# Mutations in a minibinder against ribosomal protein uS11

The target was small ribosomal subunit protein uS11 from Berkelbacteria bacterium.

Target sequence: MAPTSSKKTKKHIKLPKARVYIHTSFNNTIITITDLNGNAYGFASAGTCGYKGTRKATPYAATVTANAIIDKLKNFGTNEIEIYISGVGVGRDTALRAFANSGLTIAAIKDRTPIAFNGPRPKKPRRV

Starting binder sequence: PPYTEDDGEDLMLELLAMFPRFVMRDYTQEEYDMLYDHLDYILDLLIEGASAEEVDRAADRFRRDIRAAQ

Folding the sequences together gives this model.
Amino acid sequence: MAPTSSKKTKKHIKLPKARVYIHTSFNNTIITITDLNGNAYGFASAGTCGYKGTRKATPYAATVTANAIIDKLKNFGTNEIEIYISGVGVGRDTALRAFANSGLTIAAIKDRTPIAFNGPRPKKPRRV
Amino acid sequence: PPYTEDDGEDLMLELLAMFPRFVMRDYTQEEYDMLYDHLDYILDLLIEGASAEEVDRAADRFRRDIRAAQ
Repeated sequence: MAPTSSKKTKKHIKLPKARVYIHTSFNNTIITITDLNGNAYGFASAGTCGYKGTRKATPYAATVTANAIIDKLKNFGTNEIEIYISGVGVGRDTALRAFANSGLTIAAIKDRTPIAFNGPRPKKPRRV
Repeated sequence: PPYTEDDGEDLMLELLAMFPRFVMRDYTQEEYDMLYDHLDYILDLLIEGASAEEVDRAADRFRRDIRAAQ
């Protein structure tokens, strides 16, 4: 039985290859670092970077969020990432651009945005 | 008492790890928006220093919702 770890120091986490999950919507961007097995090691969002309300939905907030993740990845010694992106929003392209400019090797970009968009039974438009 | 920063981070990492598994299967835009907004709400509770009991209730509801979306 492994003890529950609440270690305060993270000085020796090494993650040479990581996955980066970018979740975007109209209201926010949340980005998560995992290992190749899906275990989470870090995250950032527009909220953790100090943005509130509509400012969370800006390209600038998405850039700041992505840069926070890039810093964490560099502290983990990461050389290579696989990017999984889900959702549509204003921060989607901005976050991807930040990772492309980071110096990290991007091994793959995979889009997991919901698929039923062109399915055999298109959903009726909703009135709101 | 509120979650500490470290315990809040650990909670969010747990919940966020469930979300990638969810997006590897078929889901609707409505399911995605509901679950994503719920994660964002939990994160706001942690940032604002809400009580651990309030955070735990929100987290338990998220766990139910993501499992039911299966």

All structures and binding outcomes reported here were computed, and none was measured.

## Step 1: L to A at position 13, F to M at 19, Y to R at 36

With these three mutations, the binder was predicted to bind less tightly than the starting design, which remained the current lead. In helix 1, L13 had rested against target residues A40 to F43, and F19 against target H23. In helix 2, Y36 had lain against target H23, T24, S25, N28 and I30 and hydrogen-bonded to the nearby backbone. The variant could not be placed reliably on the target. Lost hydrophobic packing was a plausible cause, but no single mutation could be blamed.

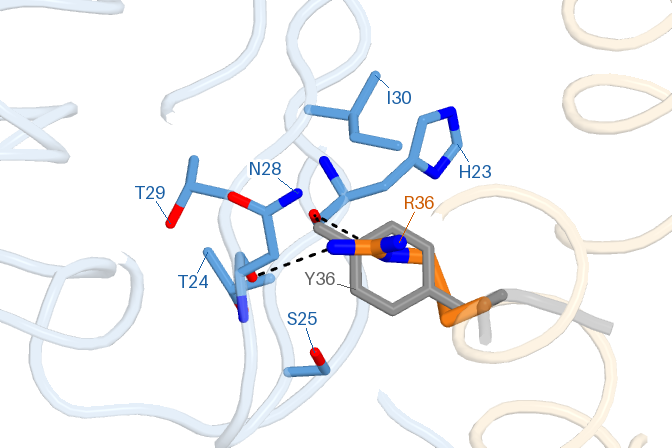
Y to R at position 36 near target H23, N28 and I30, with the old side chain gray, the new one orange and target residues blue. These views use one predicted model apiece and draw its polar contacts as dashes; some don't hold up in repeat predictions, and the text doesn't count them.

## Step 2: Y to L at position 27

When this loop mutation was made, predicted affinity climbed, and the variant became the current lead. Y27 had hydrogen-bonded to the backbone of target R112 and leaned on P114, whereas leucine only grazed P114. The binder shifted, so that its D33 hydrogen-bonded to target H23 and its D37 met target N27, while its F19 and Y32 lost contacts. The gain may have come from this repositioning, since leucine itself did little.

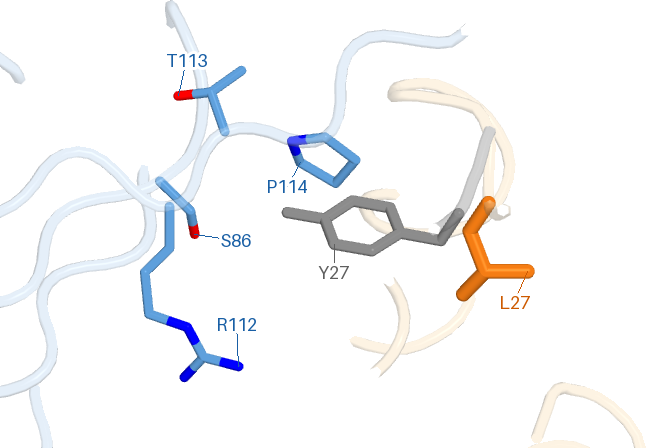
Y to L at position 27 near target R112 and P114.

## Step 3: P to I at position 20, L to P at 27, Q to R at 29

Together these mutations improved modelled binding, and all three were carried forward. I20 kept the contact with target Y21 and exchanged G38 for T32. P27, like leucine, only brushed target P114. Q29 had packed against that proline, while R29 lightly touched target P114, I115 and A116. The binder moved again, returning F19 to target H23 and giving M24 contacts with target Y84 and the R112 backbone, while binder D33 and D37 disengaged. Proline generally suits a loop better than a helix, which may have helped, but the three contributions were not separated.

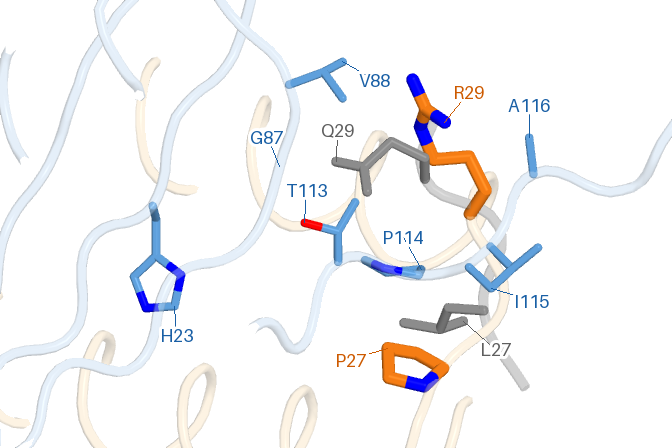
Q to R at position 29 and L to P at position 27 near target P114, I115 and A116.

## Step 4: E to D at position 48

This variant was predicted to bind about as tightly as the current lead and was not adopted. Neither acidic side chain made a lasting target contact from helix 2. A new hydrogen bond between binder Y32 and target H23 brought no evident benefit.

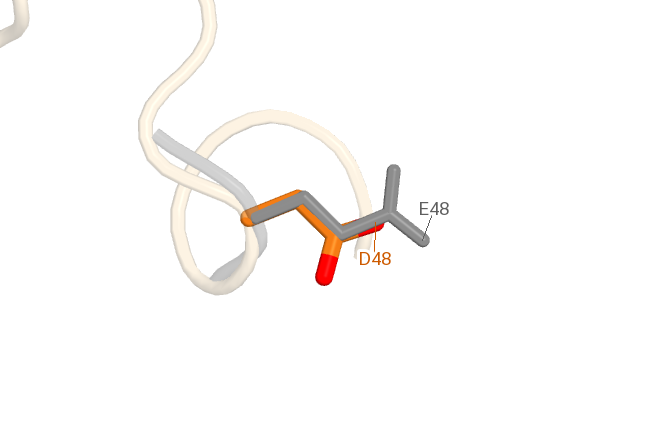
E to D at position 48, with no target residue near enough to draw.

## Step 5: L to D at position 43

With this mutation in helix 2, computed affinity rose, giving a new current lead. Leucine had packed against target F43, whereas aspartate hydrogen-bonded to target S45. A short carboxylate is a good partner for a serine hydroxyl, and that pairing apparently outweighed the lost hydrophobic contact.

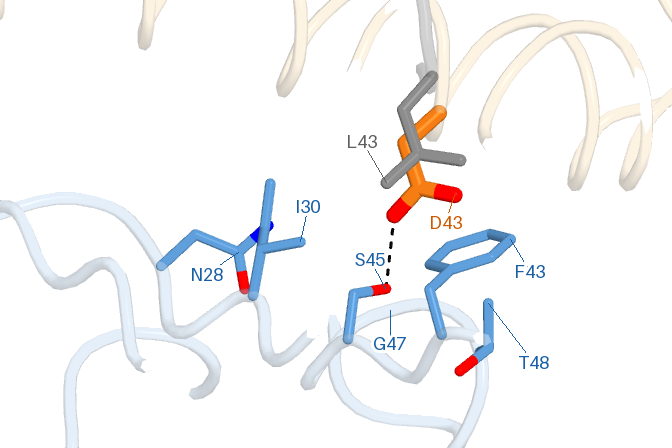
L to D at position 43 near target F43, S45 and T48.

## Step 6: L to I at position 39

The mutation had essentially no effect on predicted binding, and L39 was kept. Both isomers only just reached target I30 from helix 2, so their different branching probably mattered little.

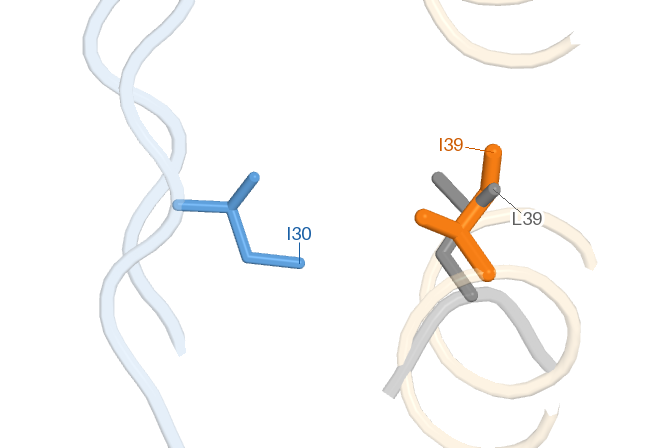
L to I at position 39 beside target I30.

## Step 7: R to V at position 25

The modelled complex was about as tight with this mutation as without it, and R25 stayed. Either side chain merely skimmed target R112 from helix 1. Binder Y36 lost its packing against target N28 at no apparent cost.

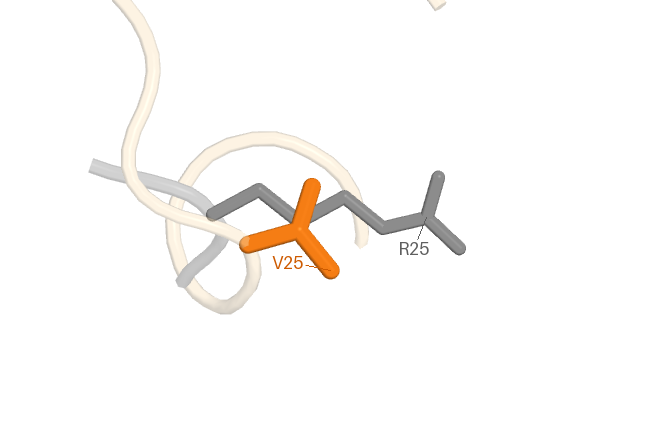
R to V at position 25, with no target residue close enough to show.

## Step 8: L to V at position 16

When this mutation was made, predicted affinity slipped, so leucine was retained. From helix 1, L16 had spanned I30, T32 and F43 on the target's strands, but valine reached only T32. The shorter side chain probably left this largely hydrophobic patch poorly covered.

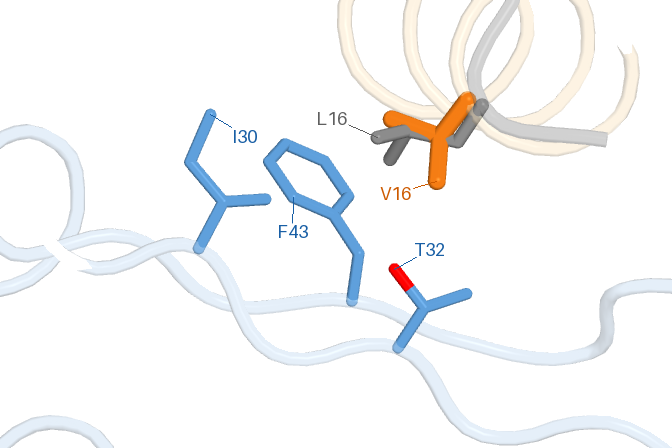
L to V at position 16 near target I30, T32 and F43.

## Step 9: L to I at position 16, Y to L at 32, D to A at 43

This combination greatly weakened predicted binding and was discarded. I16 kept target T32 and F43 but lost I30. In helix 2, Y32 had hydrogen-bonded to the backbone of target T24 and S86 and lain against S86, G87 and P114; leucine offered only packing, with target H23 and P114. A43 gave up the hydrogen bond to target S45 and scarcely reached F43. Binder E9 and L13 also lost target F43, and binder Y36 lost target T24. These scattered losses may have added up, though their shares were unknown.

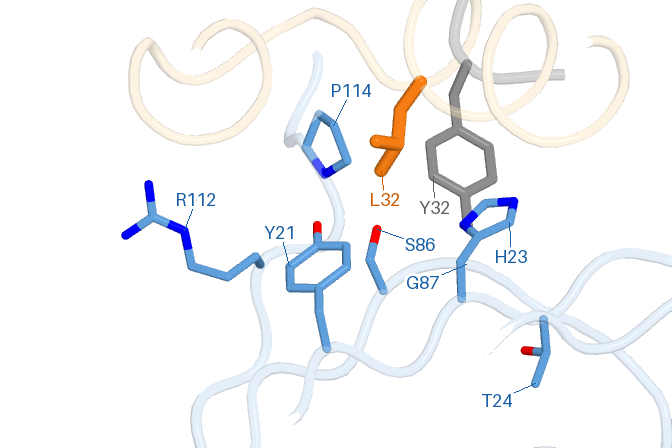
Y to L at position 32 near target H23, T24, S86 and P114.

## Step 10: F to H at position 19, D to S at 26, P to G at 27

The variant was computed to bind less tightly than the current lead and was dropped. Histidine made only marginal contact with target H23, where F19 had packed, and serine lost the salt bridge from D26 to target R112. Glycine grazed target P114 as proline had, and binder Y36 lost target T24. Reduced packing, the missing charge pair or a more flexible loop could each have contributed.

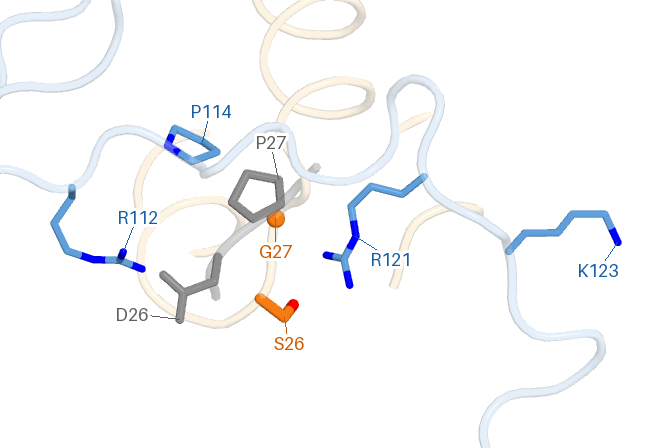
P to G at position 27 and D to S at position 26 near target R112 and P114.

## Step 11: R to K at position 25, E to Q at 31, Y to A at 36

With these mutations, predicted affinity was roughly preserved, and the current lead stood. K25 lost a faint contact with target R112, and position 31 had no stable partner before or after. Alanine removed all of Y36's packing and its hydrogen bonds to the backbone of target H23, N28, T29 and I30. The salt bridge from binder D40 to target K56 also disappeared. The contacts did not explain why so much loss was tolerated.

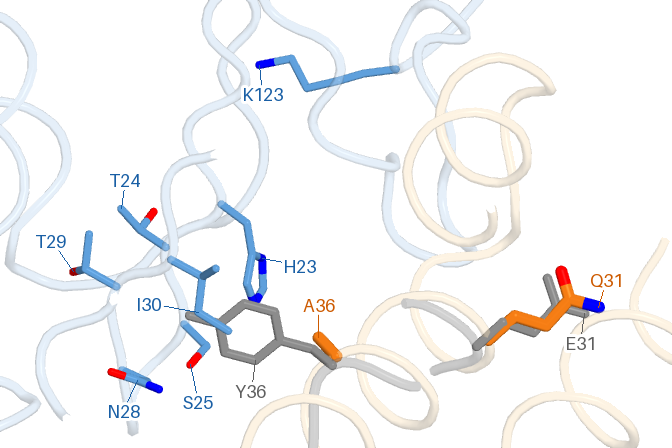
Y to A at position 36 and E to Q at position 31, with target H23, N28, I30 and K123.

## Step 12: M to E at position 24

This mutation in helix 1 left modelled binding about the same and was not kept. Glutamate replaced packing against target Y84 and R112 with a hydrogen bond to target Y21, while the backbone hydrogen bond to R112 persisted. Binder I20 also gained contact with target H23. Gains and losses appeared to cancel.

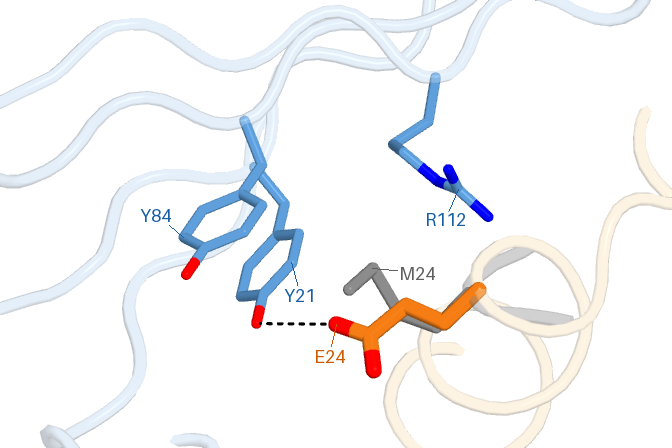
M to E at position 24 near target Y21, Y84 and R112.

## Step 13: Y to A at position 32

The alanine variant was predicted to bind about as tightly as the current lead, which kept Y32. It lost the backbone hydrogen bonds to target T24 and S86 and the ring's packing, leaving a light touch on target P114. The contacts did not account for this tolerance, which suggested that losing tyrosine was not enough to explain the large drop in step 9.

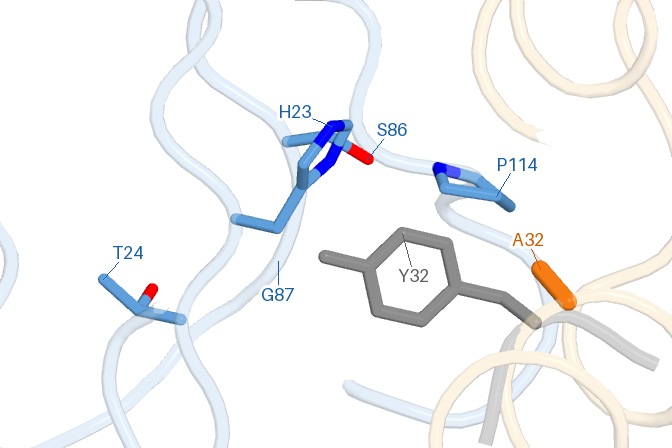
Y to A at position 32 near target T24, S86, G87 and P114.

## Step 14: D to Q at position 6

With this mutation, computed affinity held about level, and D6 was retained. Aspartate, early in helix 1, had only brushed target K7, and glutamine found no regular partner, so there was probably little to lose.

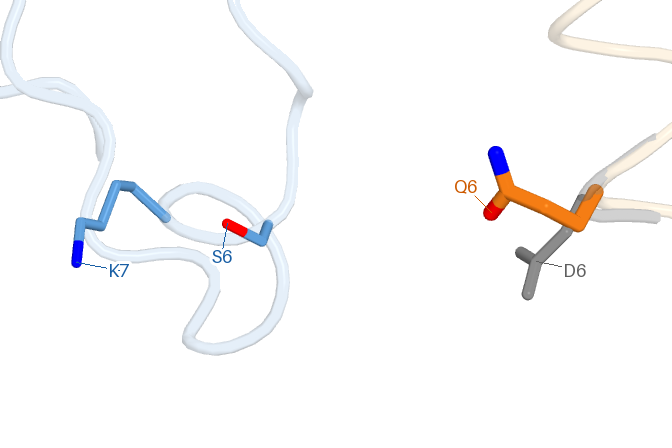
D to Q at position 6 near target S6 and K7.

## Step 15: I to F at position 20

The mutation weakened predicted binding and was not adopted. Phenylalanine still met target Y21 but contacted T34 and G38 in place of T32. Proline had also touched G38 and missed T32, suggesting that isoleucine fitted the surface formed by Y21 and T32 better than either.

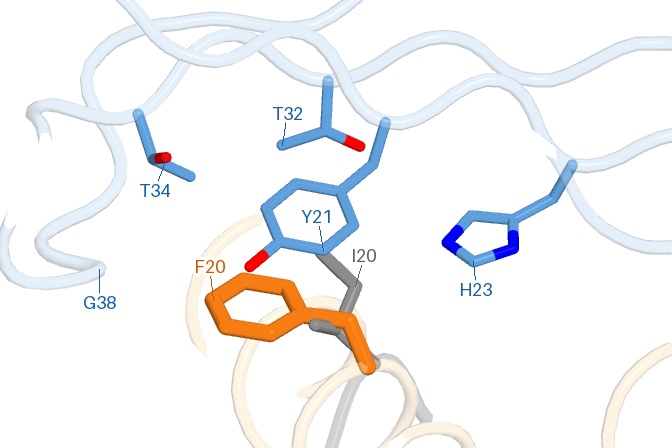
I to F at position 20 near target Y21, T32, T34 and G38.

## Step 16: Y to F at position 36

This variant was predicted to bind more tightly than the current lead and replaced it. The ring still lay against target H23, T24, S25, N28 and I30, but the hydrogen bonds to the target backbone were gone. Burying the hydroxyl may have cost more than those bonds repaid. That reading also fitted step 11, where alanine removed both a useful ring and a possibly costly hydroxyl, and step 1, which placed a charge here, although both involved other mutations.

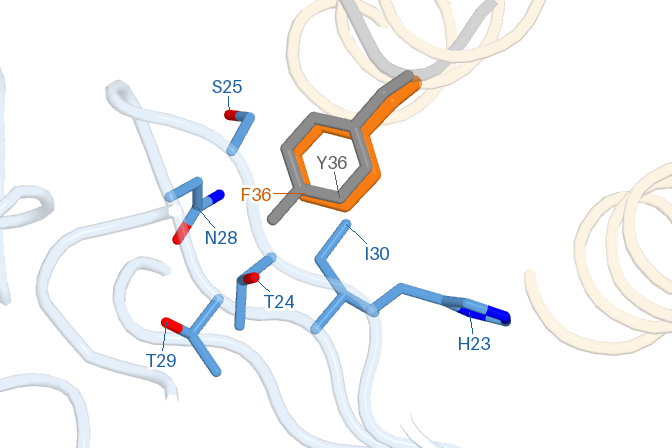
Y to F at position 36 near target H23, T24, S25, N28 and I30.

## The resulting design

The step 16 variant was the best overall and was predicted to bind far better than the start, with a confidently modelled interface. It carried P to I at position 20, Y to P at 27, Q to R at 29, Y to F at 36 and L to D at 43.

Final binder sequence: PPYTEDDGEDLMLELLAMFIRFVMRDPTREEYDMLFDHLDYIDDLLIEGASAEEVDRAADRFRRDIRAAQ

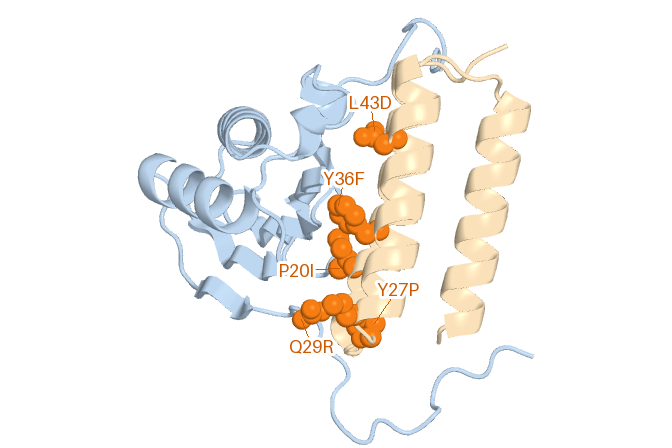
The whole final complex, with the target pale blue, the binder pale orange and side chains that differ from the start as orange spheres.

## What the predictions favored

The predictions favored a hydrophobic face on helix 1 covering the target's strands. Binder M12, L13 and L16 gathered around target F43, F19 met target H23, and I20 met target Y21 and T32. Side-chain shape mattered, with leucine preferred to valine at position 16 and isoleucine to phenylalanine at 20.

On helix 2, they favored an aromatic ring without a hydroxyl at position 36 and an aspartate at 43 to pair with target S45. Binder D26 formed a salt bridge with target R112, as did D40 and D44 with target K56, though none was tested alone. Binder positions 6, 24, 25, 32, 39 and 48 tolerated the single mutations tried, so even extensive contacts did not make a residue essential.

Besides shortening position 16 or enlarging 20, the changes to avoid were the combinations that altered binder positions 13, 19 and 36, or 19, 26 and 27, and above all 16, 32 and 43, which lost both packing around target F43 and the hydrogen bond to target S45.